Designing a nanobody against Saccharomonospora acyl carrier protein

Target, the acyl carrier protein: MTTFGLEDLKRLLTSDSNTGDGSEITESSLTDEFTELGYDSLALLELVSKVEREFGIKLPDDALENMLTPKSTVDYISARIAEKEENRT

Starting nanobody, numbered sequentially along the chain: QVQLVESGGGSVQPGESLRLSCQASGRIPSLAGRAWYRQAPGKQRELVARISKDGSIRYGDSAWGRFTISRDNTRNTVYLQMTSLNVEDTAVYYCNGVFLDRGNPPSLERYWGRGTQVTVSS

This is the structural model for those sequences.
Amino acid sequence: MTTFGLEDLKRLLTSDSNTGDGSEITESSLTDEFTELGYDSLALLELVSKVEREFGIKLPDDALENMLTPKSTVDYISARIAEKEENRT
Amino acid sequence: QVQLVESGGGSVQPGESLRLSCQASGRIPSLAGRAWYRQAPGKQRELVARISKDGSIRYGDSAWGRFTISRDNTRNTVYLQMTSLNVEDTAVYYCNGVFLDRGNPPSLERYWGRGTQVTVSS
Repeated sequence: MTTFGLEDLKRLLTSDSNTGDGSEITESSLTDEFTELGYDSLALLELVSKVEREFGIKLPDDALENMLTPKSTVDYISARIAEKEENRT
Repeated sequence: QVQLVESGGGSVQPGESLRLSCQASGRIPSLAGRAWYRQAPGKQRELVARISKDGSIRYGDSAWGRFTISRDNTRNTVYLQMTSLNVEDTAVYYCNGVFLDRGNPPSLERYWGRGTQVTVSS
């Protein structure tokens, strides 16, 4: 089953190229902005690259507009993965 | 560049209401989010309310239940309806917008308005 959830987000944000450790991303902080949680635009761009590689999808150039918070990011990426699954054959 | 202009501030008595407006103008790319912050004398700036591009809303602790954020995308305007005001709500209220800068690399950039004073006193 190819899905994207909070645990995938936390895992990908805790790689060597990110400064956060992911512990700030909890059910209570899902609507906080990433900058309040210690992540900048570079960290988000690296996240996009990792998602594209791991889940085999292409995110548009303006993806960051939809990735202001952990919640919007999970929702956005999940929808993109669902679109790819739906478009097979 | 984007310019953010607040209006609707003023002096009111406790228990009264005010509606703040913030219009975005200039070169207006797609907005990732719009928000209201406030800063009282001697305090740090705090979130009052945020509305994200997808319509998701987050209220700050001091605003919950009394303030409502809304937007009119056709006018590039965001509103803050404040009710049941008390003296602790006295502050400068700042409009905020987060935009995608399409540079290389792309980045989310934050813009601030100049602020509008809200004073609650008897």

All structures and binding effects here are computed predictions, not measurements.

1. Problem: Do the binder replacements glycine 33 to serine and serine 107 to threonine reduce predicted binding? Solution: Yes, they reduce it. The original residues only graze target Leu68 and Ser41, respectively. The candidate has no reliable pose to explain the loss, and the starting design remains the parent sequence.

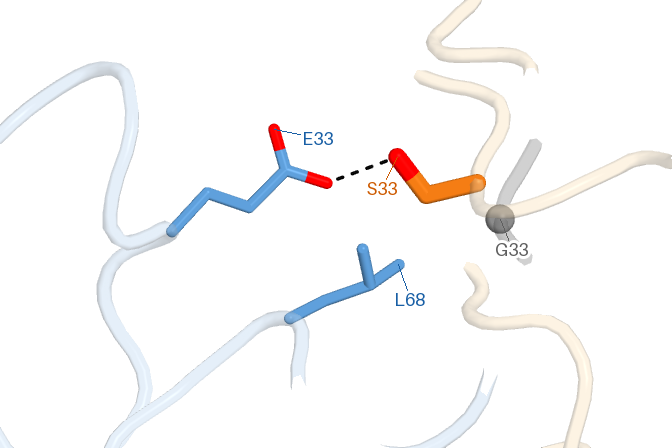
Glycine 33 to serine near target Glu33 and Leu68, with old side chains gray, new ones orange and target residues blue. Throughout, dashed lines are the polar contacts of just the one model drawn; only those that persist from model to model count as bonds in the text.

2. Problem: Weaker or stronger: the binder with arginine 58 to lysine in CDR2 and arginine 110 to histidine in CDR3? Solution: Much stronger, by prediction. Lys58 preserves the packing against target Thr31 and the salt bridge to Asp32, while His110 exchanges a salt bridge to target Glu33 for a hydrogen bond. Binder Asp54 gains a hydrogen bond to target Ser72, and binder Leu100 and Arg102 lose contacts with Glu65. Neither replacement can be credited separately; both enter the parent sequence.

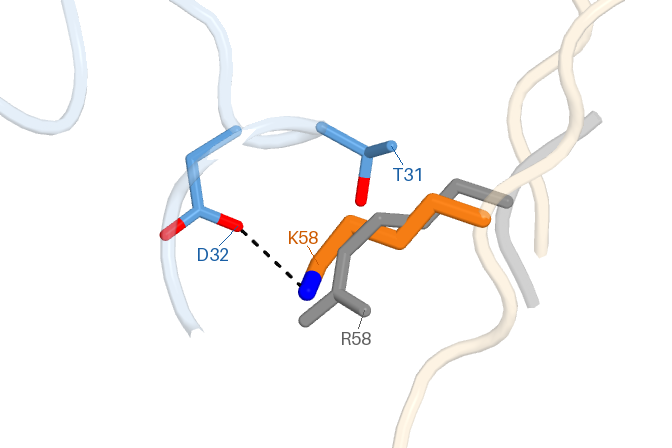
Arginine 58 to lysine beside target Thr31 and Asp32.

3. Problem: Is proline 105 to arginine, in CDR3, a good or bad idea for binding? Solution: Neither, really; predicted binding holds steady. Proline brushes target Leu45, whereas the longer arginine rests against Leu42 and Leu45. The extra contact brings no clear benefit, so proline stays.

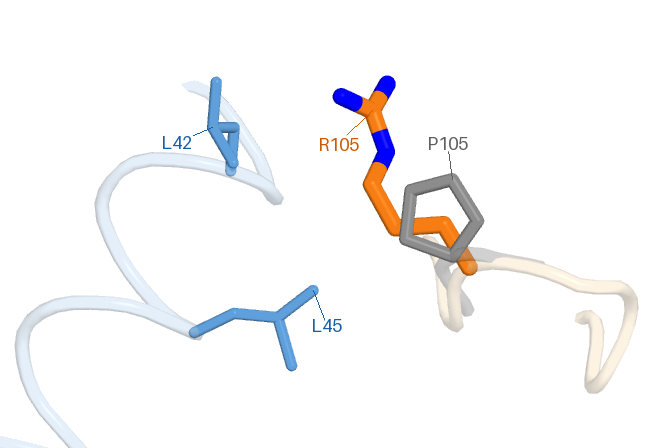
Proline 105 to arginine beside target Leu42 and Leu45.

4. Problem: For binding, is leucine 31 to alanine, in CDR1, an improvement or a regression? Solution: A predicted improvement. Leucine only skims target Glu65, and alanine makes no lasting contact, but binder Leu100 regains its packing against Glu65. The benefit may be indirect, with a smaller side chain letting the loops settle. Ala31 joins the parent sequence.

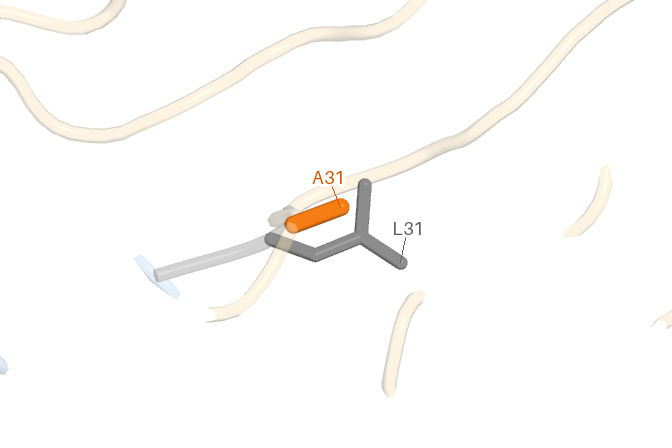
Leucine 31 to alanine, with no target residue near enough to draw.

5. Problem: Does proline 105 to arginine reduce predicted binding now that the binder carries Ala31? Solution: Yes, sharply. Proline here lies against target Leu42, and the arginine candidate cannot be placed reliably. A replacement tolerated in one parent sequence can evidently be costly in the next. Proline stays.

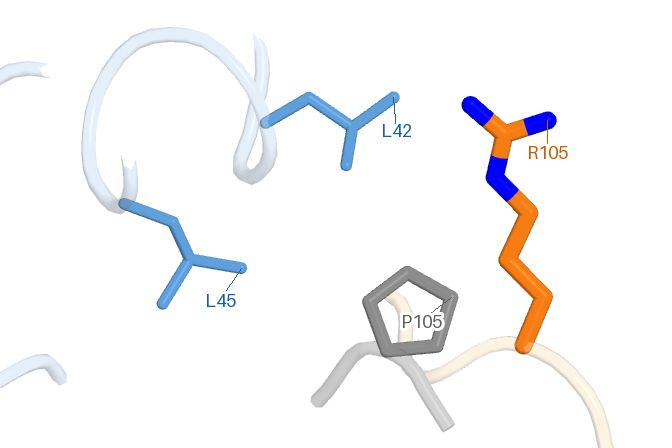
Proline 105 to arginine, overlaid on the earlier design's pose, near target Leu42 and Leu45.

6. Problem: Weaker or stronger: the binder with glycine 103 to arginine and serine 107 to threonine, both in CDR3? Solution: Much weaker, in the prediction. Position 103 has no consistent target contact either way, and 107 still just grazes target Ser41. These contacts do not explain the drop, and the pair is discarded.

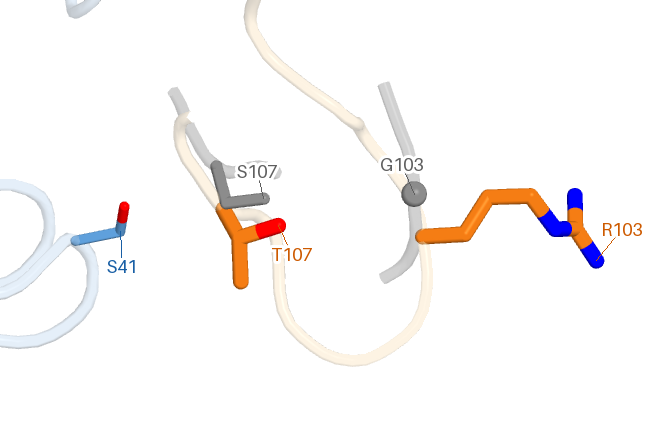
Glycine 103 to arginine and serine 107 to threonine, with target Ser41.

7. Problem: Are serine 30 to asparagine in CDR1 and serine 52 to leucine in CDR2 a good or bad idea? Solution: A good idea; predicted affinity rises. Position 30 still only brushes target Glu65. Ser52 skimmed target Leu68 and Thr69, whereas Leu52 makes a hydrophobic contact with Leu68. Binder Lys58 gains a hydrogen bond to target Thr31, although binder Arg50 loses contacts with Glu33 and Glu36, and His110 its bond to Glu33. The new packing may help, but its share is not isolated. Both replacements enter the parent sequence.

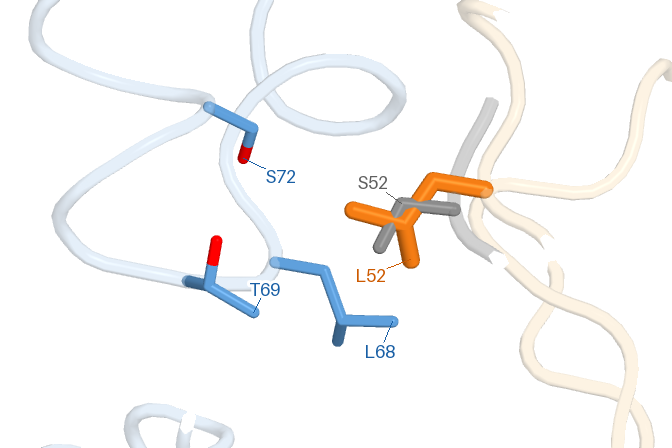
Serine 52 to leucine beside target Leu68, Thr69 and Ser72.

8. Problem: Is the candidate with arginine 50 to leucine and aspartate 54 to asparagine, in CDR2, an improvement or a regression? Solution: A large predicted regression. Asparagine removes a negative charge near target Asp75, but leucine cannot make arginine's hydrogen bond to the target's Thr31 backbone. That loss is a plausible cause, though no dependable pose emerges. Neither replacement is kept.

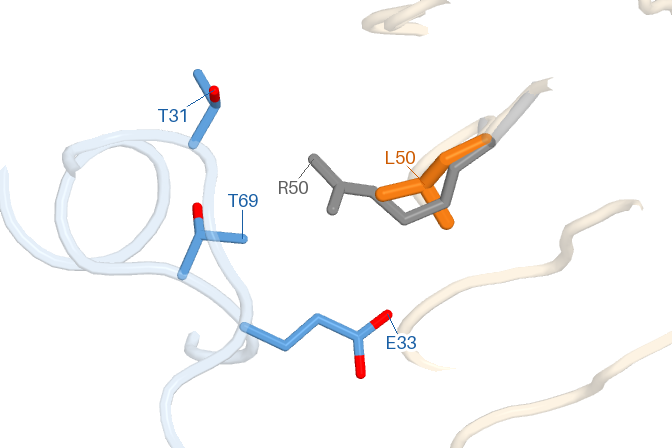
Arginine 50 to leucine, overlaid on the earlier design's pose, near target Thr31, Glu33 and Thr69.

9. Problem: Do arginine 50 to asparagine and, in CDR3, leucine 100 to phenylalanine reduce predicted binding? Solution: Yes, they do. Phe100 keeps leucine's contacts with target Asp62, Leu64 and Glu65. The shorter Asn50 loses the Thr31 backbone bond and merely brushes target Glu33, making it the likelier suspect. The parent sequence stands.

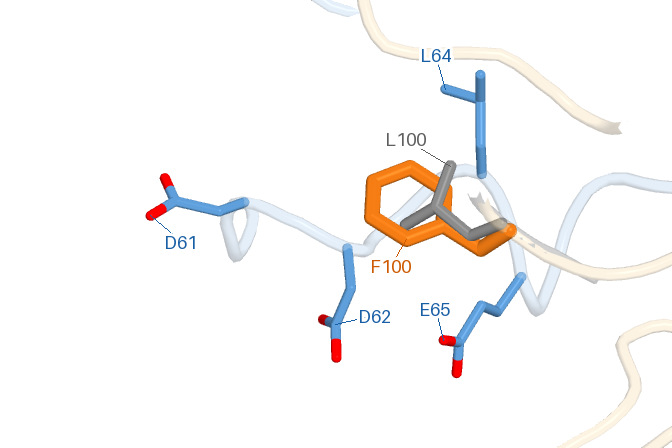
Leucine 100 to phenylalanine among target Asp61, Asp62, Leu64 and Glu65.

10. Problem: Weaker or stronger: the binder with arginine 50 to histidine alone? Solution: Weaker, by prediction. Histidine only skims target Thr31, Glu33 and Thr69, and the backbone hydrogen bond disappears. Arginine's reach and positive charge probably suit this acidic patch, and it stays.

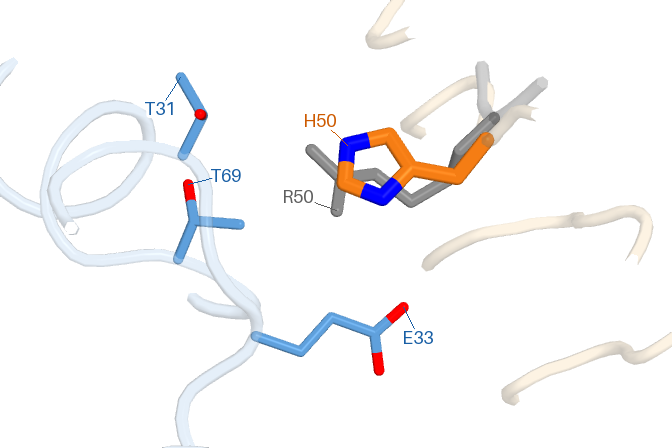
Arginine 50 to histidine near target Thr31, Glu33 and Thr69.

11. Problem: Is leucine 100 to glutamate a good or bad idea? Solution: A bad idea; predicted binding drops. Glutamate still touches target Glu65 but gives up packing against Asp62 and Leu64. It also puts a negative charge beside Glu65, so repulsion likely adds to the cost. Leucine stays.

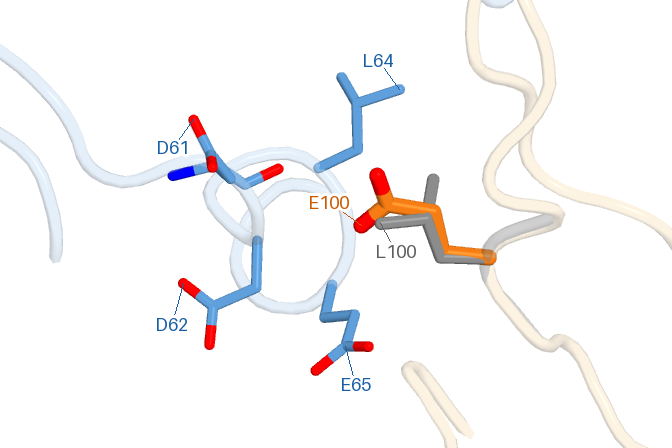
Leucine 100 to glutamate among target Asp61, Asp62, Leu64 and Glu65.

12. Problem: Is leucine 52 to tyrosine an improvement or a regression over the parent sequence? Solution: A large regression is predicted. Tyrosine keeps the contact with target Leu68, adds packing against Glu33 and Thr69, and hydrogen-bonds to Glu33. However, binder Arg50 and Lys58 each lose a hydrogen bond to target Thr31. The bulky ring seems to gain contacts at its neighbors' expense, and it is not kept.

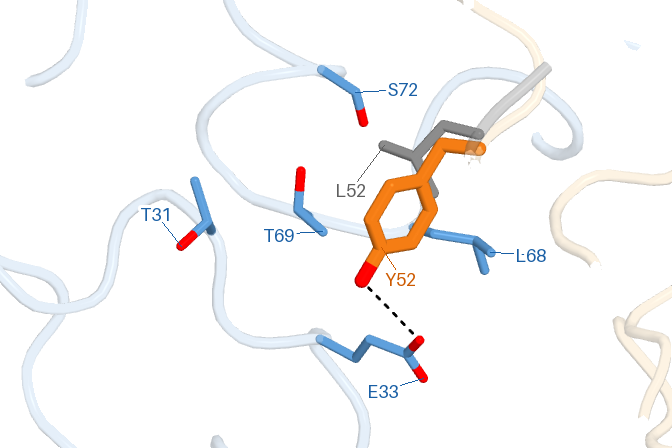
Leucine 52 to tyrosine among target Thr31, Glu33, Leu68, Thr69 and Ser72.

13. Problem: Do leucine 100 to valine and serine 107 to aspartate reduce predicted binding? Solution: Yes, it falls. The shorter valine retains target Leu64 and Glu65 but loses Asp62. Binder Asp107 gains a hydrogen bond to target Ser41 and binder Arg102 a salt bridge to Glu65, yet these apparently do not compensate. The pair is discarded.

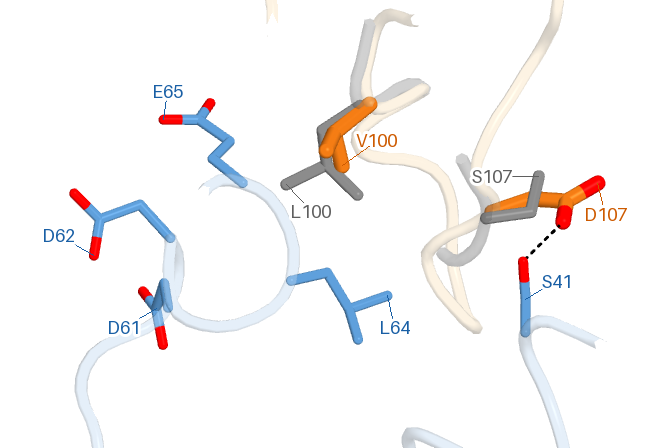
Leucine 100 to valine and serine 107 to aspartate, with target Ser41, Asp62, Leu64 and Glu65.

14. Problem: Weaker or stronger: the binder with leucine 100 to tyrosine and serine 107 to alanine? Solution: Predicted to be weaker. Tyrosine keeps leucine's contacts and adds a hydrogen bond to the target's Asp61 backbone, while alanine, like serine, grazes target Ser41. Binder Pro106 loses its packing against target Leu45, perhaps because the ring shifts CDR3. The parent sequence is unchanged.

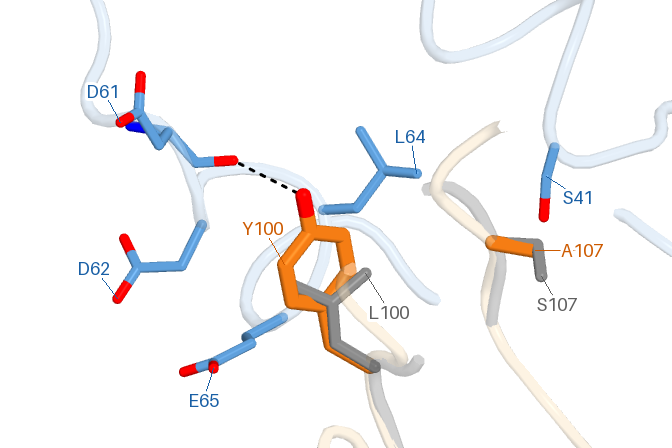
Leucine 100 to tyrosine and serine 107 to alanine, with target Ser41, Asp61, Asp62, Leu64 and Glu65.

15. Problem: Is leucine 52 to aspartate a good or bad idea? Solution: Neither; computed binding holds steady. Aspartate only brushes target Leu68 and Thr69, but binder Ala32 and Arg50 now rest against Leu68, and binder His110 regains its hydrogen bond to Glu33. These may offset the lost packing. Leucine stays, though it appears dispensable.

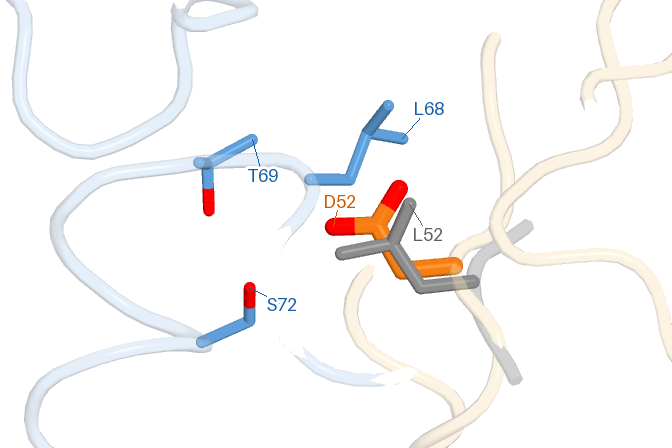
Leucine 52 to aspartate near target Leu68, Thr69 and Ser72.

16. Problem: Is valine 98 to methionine, in CDR3, an improvement or a regression? Solution: A predicted regression. Both side chains lie against target Leu68, and binder His110 even recovers its bond to Glu33. The contacts leave the loss unexplained, though compact valine may fit better than flexible methionine. Valine stays.

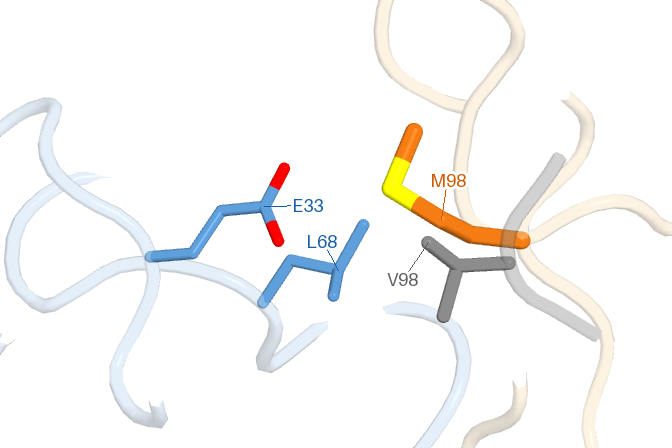
Valine 98 to methionine beside target Glu33 and Leu68.

17. Problem: Do leucine 52 to valine and serine 107 to alanine reduce predicted binding? Solution: No, it holds. Valine only skims target Leu68, Thr69 and Ser72, and position 107 still grazes Ser41. Binder Lys58 loses a hydrogen bond to target Thr31, but binder Arg50 recovers contacts with Glu33 and Glu36, and binder Lys53 bonds to Asn66. The exchange appears even, so the parent sequence stands.

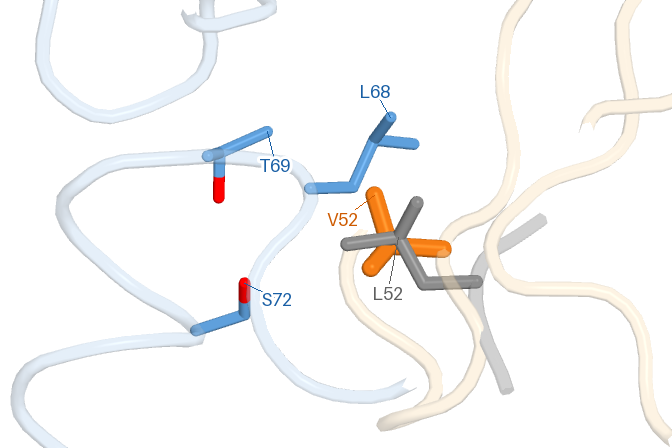
Leucine 52 to valine near target Leu68, Thr69 and Ser72.

18. Problem: Weaker or stronger: the binder with lysine 53 to valine in CDR2 and proline 105 to tyrosine? Solution: Much weaker, by prediction. Lysine packs against target Glu65 and forms a salt bridge that valine cannot supply; proline lightly touches target Leu45. With no trustworthy pose, either replacement could be responsible. Neither is kept.

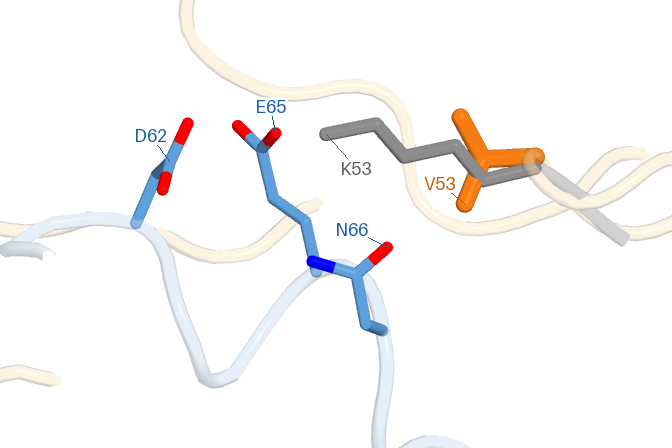
Lysine 53 to valine, overlaid on the earlier design's pose, near target Asp62, Glu65 and Asn66.

The best design is candidate 7, which differs from the start by Asn30, Ala31, Leu52, Lys58 and His110. It has a confidently modelled interface and is predicted to bind far better than the starting nanobody.

Final sequence: QVQLVESGGGSVQPGESLRLSCQASGRIPNAAGRAWYRQAPGKQRELVARILKDGSIKYGDSAWGRFTISRDNTRNTVYLQMTSLNVEDTAVYYCNGVFLDRGNPPSLEHYWGRGTQVTVSS

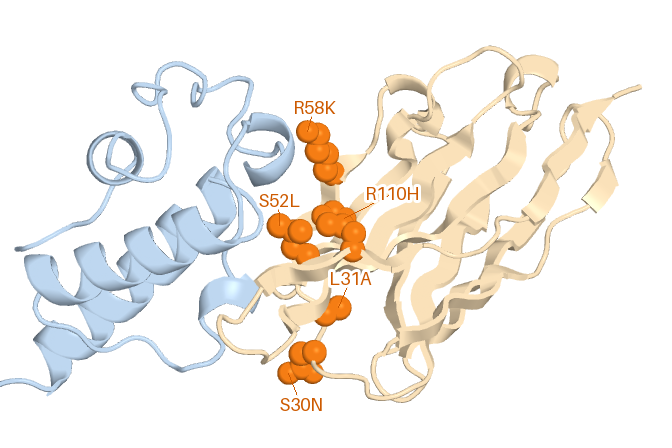
The final complex, target pale blue and binder pale orange, with side chains that differ from the start as orange spheres.

Against this acidic target, the predictions favor long, positive binder side chains: Arg50 bonding to the target's Thr31 backbone, Lys58 engaging Thr31 and Asp32, and Lys53 pairing with Glu65. They also favor modest hydrophobic residues, with binder Val98 against target Leu68, and binder Leu100 across Asp62, Leu64 and Glu65. Binder Ala32 against target Glu65, Pro106 against Leu45, and Leu108 against Leu64, its backbone bonded to Ser41, complete the interface, though none is varied. Binder position 31 does better with alanine than leucine, and 52 accepts leucine, aspartate or, alongside Ala107, valine.

The predictions argue against replacing binder Arg50 or Pro105, and against tyrosine at 52, methionine at 98 or a negative charge at 100. Added contacts are no guarantee of better predicted binding, especially when existing ones are lost.